Client: The target is serine acetyltransferase from Bacilli, possibly just one domain of it: MKSLLYELKINSKISGLFIITYRFGNFVYYKVKVPLVRQLLMMIYYILDFFIMRLLGNSEIRAKCKIGTGLRIDHPYGIIIHNDATIGKNAIIRHQVTIGWSYSRKNGHGVPVIADNVEIGAGAKIIGNIHLGNNVKVGANAVVVNDVADYETVVGIPAQPLPSKINLD

The starting minibinder is: SHMSKPALEAKLKRLKHEMMMKALQLIKPLFQIIGSIINAPDDPNSEEGKKKDKEFKAFVARFEQLPAQTADLNDQILAVIAAL

Here is the predicted structure of the unmutated complex.
């Protein structure tokens, strides 16, 4: 099991500021129930969020997000993660990634649910009521609008699985 | 098992005060963690680096322990409110 200390160790200084800001806000949002205390701590969180996430990093990773341990943010800039998103353990998220809500006739309404050990390339868009399996890799600038099975690498617009090794038979 | 309304209100005031004090205890370690991240030494193996790493670990440990401590106070406060 990975601790907050591990997360802060594996991230850059600015990414570390993102992580402590998010983890503090997440704790207050989910674990502090007394209204006046919650309001005080949320006010502190909103100040940190404004200066660190929005101003410094031009990003939105709100307290409500459910993100597992071991988060690594490689370049903490331009990251937008919807409030209702779920991301598993040991995710690697690069700059200019969007994880967002959408509607489609195939998948209905919703936000992505992302499993463990997922690596998300710079500029990728992961949109809608979809599931990304464990150990998925998302290529840079890919637009993911459909489910992705465990261990797949997806690229392109719309994102498709990379061909595995050449099938000679 | 039977508490008067004034006794319950006094208990509620004490519990809210204790909760506020616990919340304030969180603020200093939070800013110390932020400060330690910003001012991390170039050489983590120097004497200064080792000292800051020890301080950093202590702040993180305190931050991680406070959710359980505040949850117990939350439960006590809600129980008193329900009794009123």
């Amino acid at each position: 099991m990975k601790s907050l200390l591990y997360e802060l160790k594996i991230n850059s200084k600015i990414s570390g500021l993102f992580i402590i800001t998010y983890r503090f806000g997440n704790f207050v949002y989910y674990k502090v129930k007394v209204p006046l205390v919650r309001q005080l701590l949320m006010m502190i969180y909103y100040i940190l969020d404004f200066f660190i996430m929005r101003l410094l990093g031009n990003s939105e990773i709100r307290a409500k997000c459910k993100i597992g341990t071991g988060l690594r943010i490689d370049h903490p800039y331009g990251i937008i993660i919807h409030n209702d998103a779920t991301i598993g353990k040991n995710a690697i998220i690069r700059h200019q990634v969007t994880i967002g809500w959408s509607y489609s006739r195939k998948n209905g309404h919703g936000v992505p649910v992302i499993a463990d050990n997922v690596e998300i390339g710079a500029g990728a868009k992961i949109i809608g009521n979809i599931h990304l399996g464990n150990n998925v890799k998302v290529g840079a600038n890919a637009v993911v609008v459909n489910d992705v099975a465990d261990y797949e690498t997806v690229v392109g617009i719309p994102a498709q699985p990379l061909p595995s090794k050449i099938n000679l038979d | 098992s039977h508490m008067s309304k004034p006794a319950l209100e006094a208990k509620l005031k004490r519990l809210k005060h204790e909760m506020m004090m616990k919340a304030l205890q969180l603020i200093k370690p939070l800013f110390q963690i932020i400060g330690s991240i910003i001012n991390a030494p170039d050489d983590p193996n120097s004497e200064e680096g080792k000292k800051k790493d020890k301080e950093f670990k202590a702040f993180v440990a305190r931050f991680e322990q406070l959710p359980a401590q505040t949850a117990d106070l939350n439960d006590q406060i809600l129980a008193v409110i329900a009794a009123l």

Consultant: All structures and outcomes here are computed predictions, plausible but unverified by measurement.

Client: The first mutant changes binder leucine 30 to arginine and isoleucine 37 to valine. In helix 1, Leu30 touches target Ile20, Phe24 and Leu48, while Ile37 touches target Lys13 and Leu17. How would this change the interaction?

Consultant: It would weaken it greatly, the model predicts, so the starting design remains the baseline. No reliable pose emerges. Burying arginine's charge among hydrophobic side chains is a plausible cause, though this pair cannot separate the substitutions.

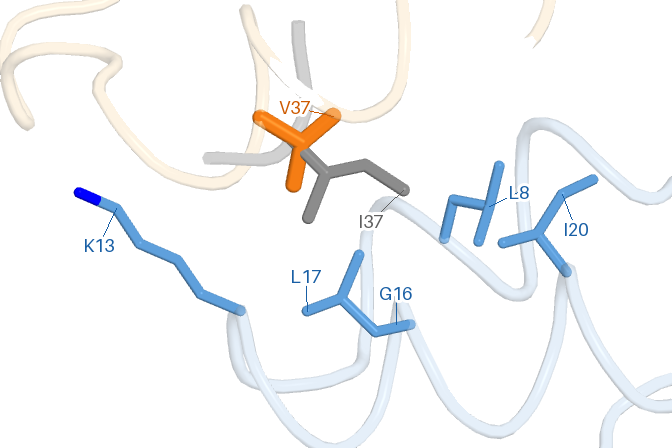
Isoleucine 37 to valine, overlaid on the earlier pose near target Lys13 and Leu17, with the old side chain gray, the new orange and target residues blue. Only one of the repeated predictions is pictured each time, with dashes for its possible hydrogen bonds; the description keeps to bonds found in a majority of the models.

Client: Binder Met20 in helix 1 contacts target Val37 and Leu40; Phe56 in helix 2 contacts target Leu5 and Leu8. In the model, does changing methionine 20 to valine and phenylalanine 56 to leucine tighten or loosen the complex?

Consultant: It tightens the modelled complex greatly, and both substitutions enter the baseline. Val20 keeps only target Val37, and Leu56 only target Leu5. Elsewhere, binder Ile37 gains target Gly16, and binder Thr70 gains target Phe27. Smaller side chains may let the helices settle better, but neither substitution alone can be credited.

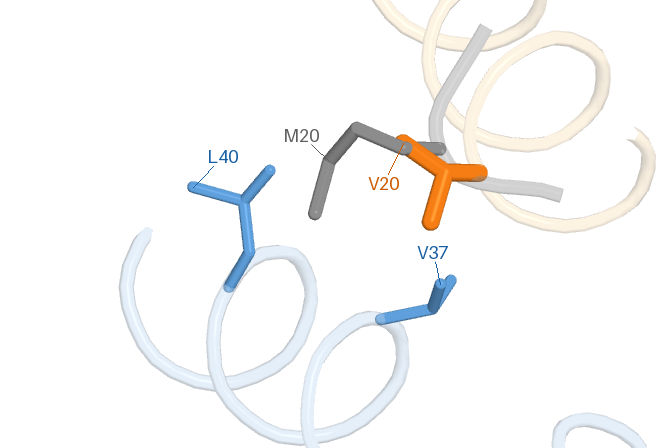
Methionine 20 to valine, beside target Val37 and Leu40.

Client: Binder Ile34 in helix 1 now rests against target Leu48. Describe how the isoleucine 34 to valine mutant binds compared with the baseline.

Consultant: It is predicted to bind more weakly, so Ile34 stays. Valine touches target Leu17 instead of Leu48. Isoleucine's extra carbon probably helps fill the hydrophobic space between them.

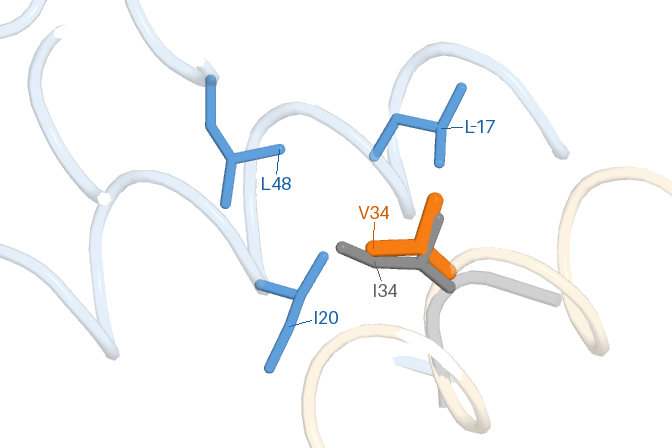
Isoleucine 34 to valine, among target Leu17, Ile20 and Leu48.

Client: How would leucine 26 to isoleucine, at a helix 1 position touching target Phe27, change the interaction?

Consultant: It would be expected to strengthen it, and this becomes the baseline. Ile26 meets target Leu41 instead. Binder Ile37 gains target Leu8 and Ile20, while binder Ile27 loses target Leu41, among other rearrangements. Branching nearer the backbone may suit the packing here.

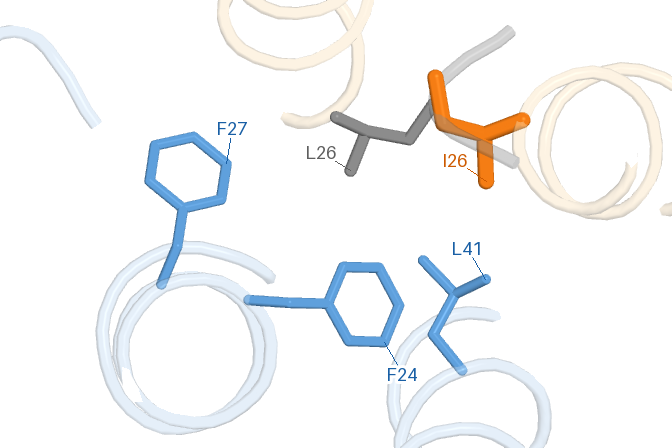
Leucine 26 to isoleucine, near target Phe24, Phe27 and Leu41.

Client: Binder Pro67 in helix 2 lies against target Phe27 and Lys31. Does proline 67 to methionine tighten or loosen the modelled complex?

Consultant: It tightens it in the prediction, and Met67 is carried forward. The pose shifts: Met67 keeps only target Phe27, and binder Ile26 moves from target Leu41 to Phe27. Proline cannot donate a backbone hydrogen bond, so replacing it may relax the helix.

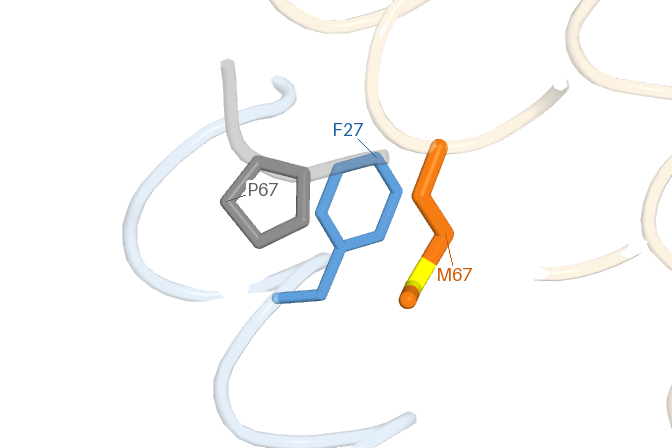
Proline 67 to methionine at target Phe27, with the old binder overlaid on the new pose.

Client: With binder Met67 on target Phe27, describe how a methionine 67 to glutamine mutant compares.

Consultant: Its predicted binding about matches the baseline, which keeps Met67. Glutamine also touches target Phe27. Since a polar side chain serves, the earlier gain may owe more to removing proline than to methionine's hydrophobicity.

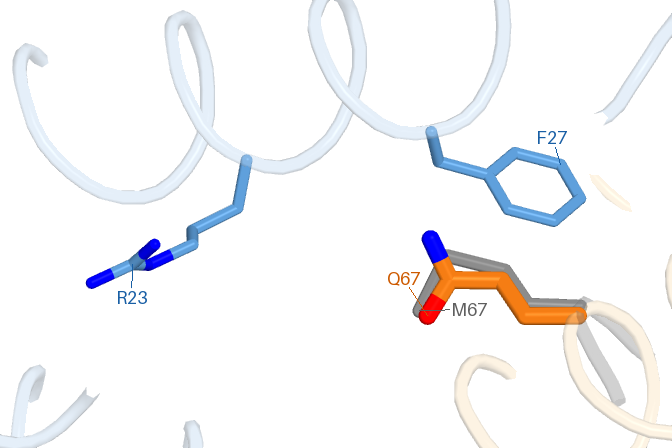
Methionine 67 to glutamine, near target Arg23 and Phe27.

Client: How would methionine 67 to asparagine plus isoleucine 77 to tyrosine change things? These helix 2 residues contact target Phe27 and Val34, respectively.

Consultant: They likely wouldn't change the predicted interaction, and neither is kept. Both new residues retain those partners, while binder Ala23 gains target Leu41 and binder Ile26 loses target Phe27. Both positions seem tolerant of size and polarity.

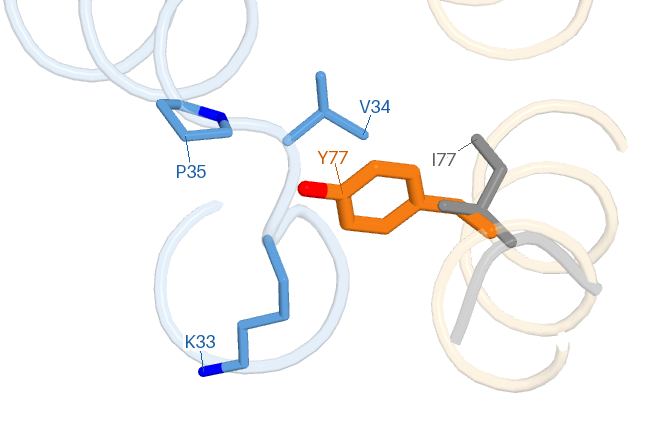
Isoleucine 77 to tyrosine, beside target Lys33, Val34 and Pro35.

Client: Binder Phe31 in helix 1 touches target Ile44 and Leu48, and the backbone of Ala40, in the binder's loop, hydrogen-bonds to target Lys13. Do phenylalanine 31 to tyrosine and alanine 40 to arginine tighten or loosen the modelled complex?

Consultant: Neither; it is essentially unchanged, and the baseline stands. Tyr31 has no stable target contact. Arg40 keeps the Lys13 bond and adds hydrogen bonds to the backbone of target Leu8 and Asn11. These may offset the lost hydrophobic packing.

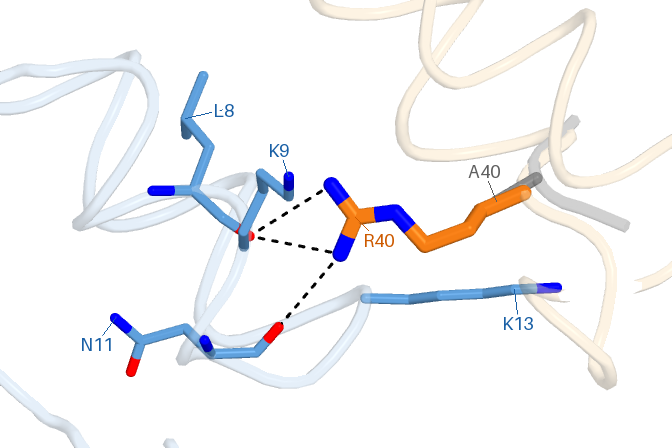
Alanine 40 to arginine, near target Leu8, Asn11 and Lys13.

Client: Binder Leu30 currently contacts target Ile20 and Phe24, and Lys57 in helix 2 contacts target Leu5. Describe the mutant with leucine 30 to lysine and lysine 57 to valine.

Consultant: It is predicted to bind far more weakly, so both are dropped. Lys30 lies against target Phe24 and Leu48, and Val57 still reaches target Leu5. As with arginine, I suspect the cost of burying a charge at position 30, although neither change appears alone.

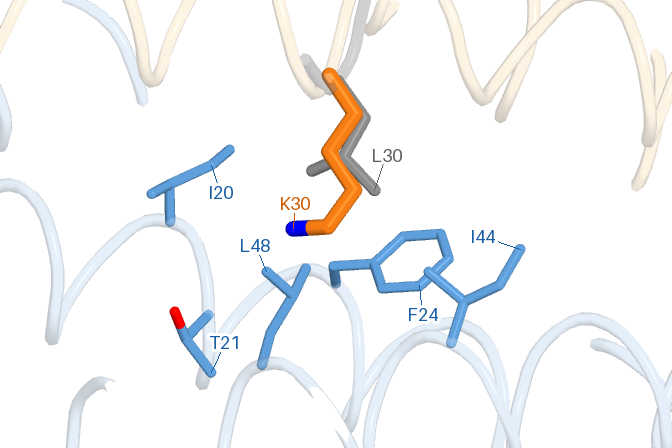
Leucine 30 to lysine, among target Ile20, Phe24 and Leu48.

Client: How would isoleucine 26 to valine with lysine 57 to alanine affect the interaction? Binder Ile26 now touches target Phe24 and Phe27, and Lys57 touches target Leu5.

Consultant: The model suggests little change, so the baseline holds. Val26, branched like isoleucine, keeps both aromatic partners, while Ala57 only grazes target Leu5. Binder Asn74 loses hydrogen bonds to the target backbone, and binder Lys16 and Leu24 gain contacts. Lys57 looks dispensable, which further implicates position 30 in the previous mutant.

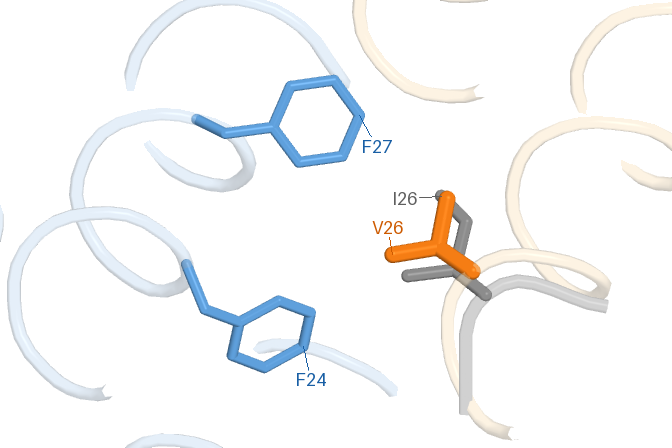
Isoleucine 26 to valine, beside target Phe24 and Phe27.

Client: Binder Ile37 sits against target Lys13, Gly16 and Leu17. Does isoleucine 37 to valine alone tighten or loosen the modelled complex?

Consultant: Neither, to any clear degree, and Ile37 stays. Valine reaches the same partners, so the extra carbon seems unnecessary. That points to Arg30 as the first mutant's problem, though the baseline has since changed.

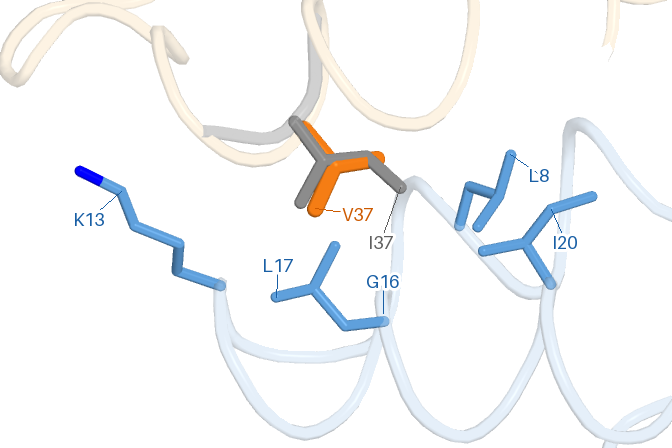
Isoleucine 37 to valine, near target Lys13, Gly16 and Leu17.

Client: Binder Ala71 in helix 2 touches target Lys31. Describe how alanine 71 to glycine compares.

Consultant: It is expected to bind much as the baseline does, and is not adopted. Glycine just brushes target Phe27 and Lys31, suggesting that alanine's methyl group contributes little.

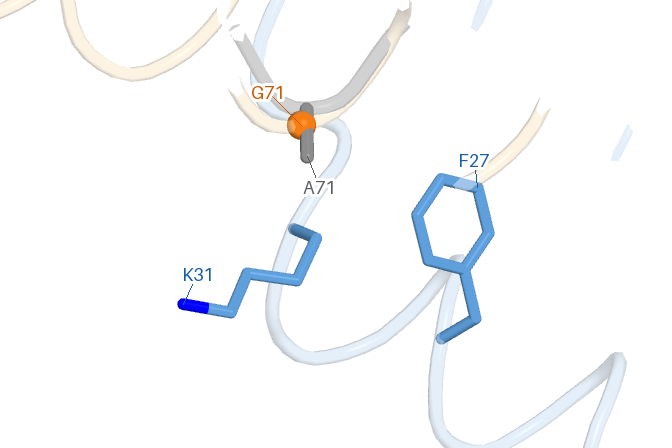
Alanine 71 to glycine, beside target Phe27 and Lys31.

Client: How would threonine 70 to glutamate, where helix 2 meets target Phe27, change the interaction?

Consultant: It likely wouldn't, according to the model, so Thr70 remains. Glutamate only skims target Phe27, Val32, Val37 and Leu41, while nearby contacts reshuffle. Its charge may be tolerated because it avoids tight burial.

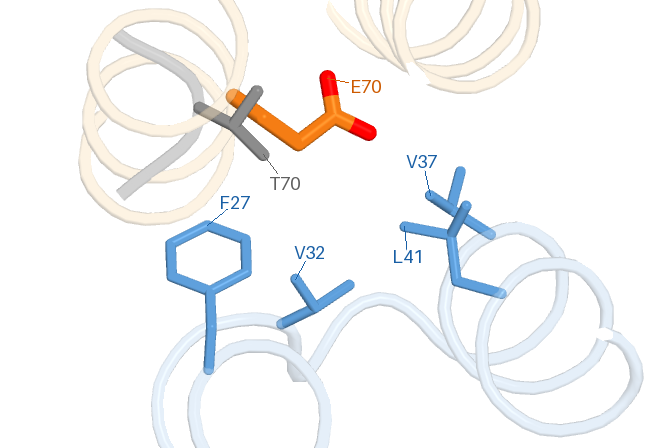
Threonine 70 to glutamate, near target Phe27, Val32, Val37 and Leu41.

Client: Binder Val20 contacts target Val37, and Thr70 contacts target Phe27. Do valine 20 to methionine and threonine 70 to isoleucine tighten or loosen the modelled complex?

Consultant: They tighten it in the prediction, giving a new baseline. The restored Met20 spans target Leu36 and Val37, and Ile70 rests on target Phe27. Binder Ala23 gains target Leu41 and Ile34 gains target Leu17, though binder Ile26 loses both phenylalanines. Added hydrophobic surface plausibly helps, but the substitutions' shares are unknown. Valine at 20 was apparently not essential.

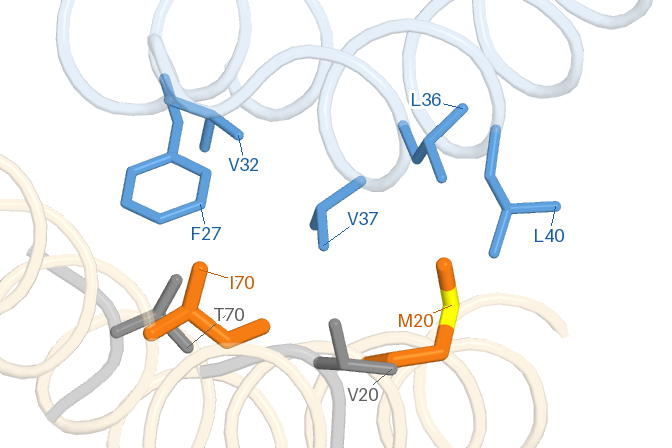
Valine 20 to methionine and threonine 70 to isoleucine, near target Phe27, Leu36 and Val37.

Client: Binder Leu56 touches target Leu5. Describe how the leucine 56 to tyrosine mutant binds.

Consultant: Its predicted binding is about the same, so Leu56 stays. Tyrosine contacts target Leu8 instead; binder Glu64 gains target Leu4, and binder Ala40 loses its hydrogen bond to target Lys13. With a ring tolerated here, size alone does not explain the earlier gain when Phe56 was replaced.

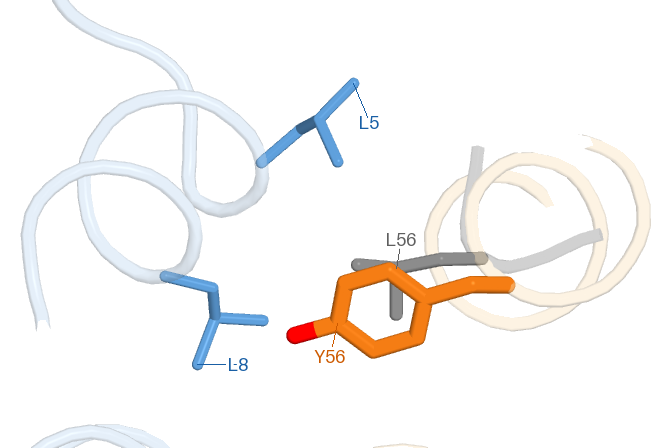
Leucine 56 to tyrosine, beside target Leu5 and Leu8.

Client: Which design is best overall?

Consultant: The one carrying Ile26, Leu56, Met67 and Ile70, with its original Met20. It has a confidently modelled interface and is predicted to bind far better than the start: SHMSKPALEAKLKRLKHEMMMKALQIIKPLFQIIGSIINAPDDPNSEEGKKKDKELKAFVARFEQLMAQIADLNDQILAVIAAL

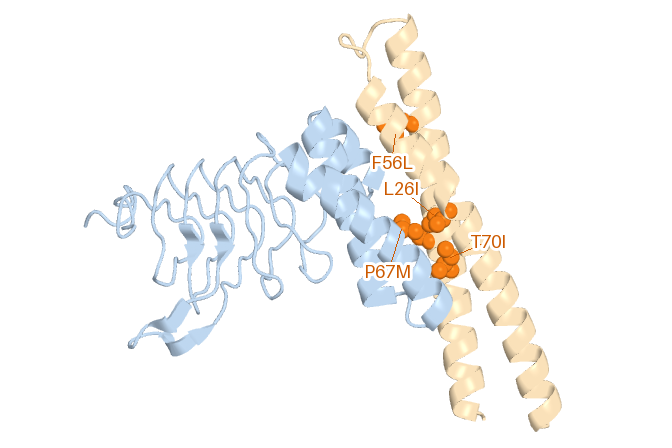
The final complex, with the target pale blue, the binder pale orange and side chains differing from the start as orange spheres.

Client: What does this target want from a binder?

Consultant: The predictions favor broad hydrophobic coverage of its helices. On binder helix 1, that means leucine at 30 against target Ile20, Phe24 and Leu48, isoleucine at 34 against Leu17 and Leu48, and isoleucine or valine at 37 against Gly16 and Leu17. Binder Met19 and Met20 cover the target around Val37. A side chain branched near the backbone is favored at 26, even without direct contact in the final model.

On helix 2, binder Leu56, Val60 and Phe63 cover the target's Leu4, Leu5 and Phe24 region, while Met67 and Ile70 meet target Phe27. Polar anchors include binder Asp53, in a salt bridge with target Lys9, and binder Asn74, hydrogen-bonded to the target's loop backbone, though neither is varied here. Binder positions 57, 71 and 77 appear forgiving. The predictions argue against proline at 67, shortening Ile34 and, most strongly, a positive charge at 30.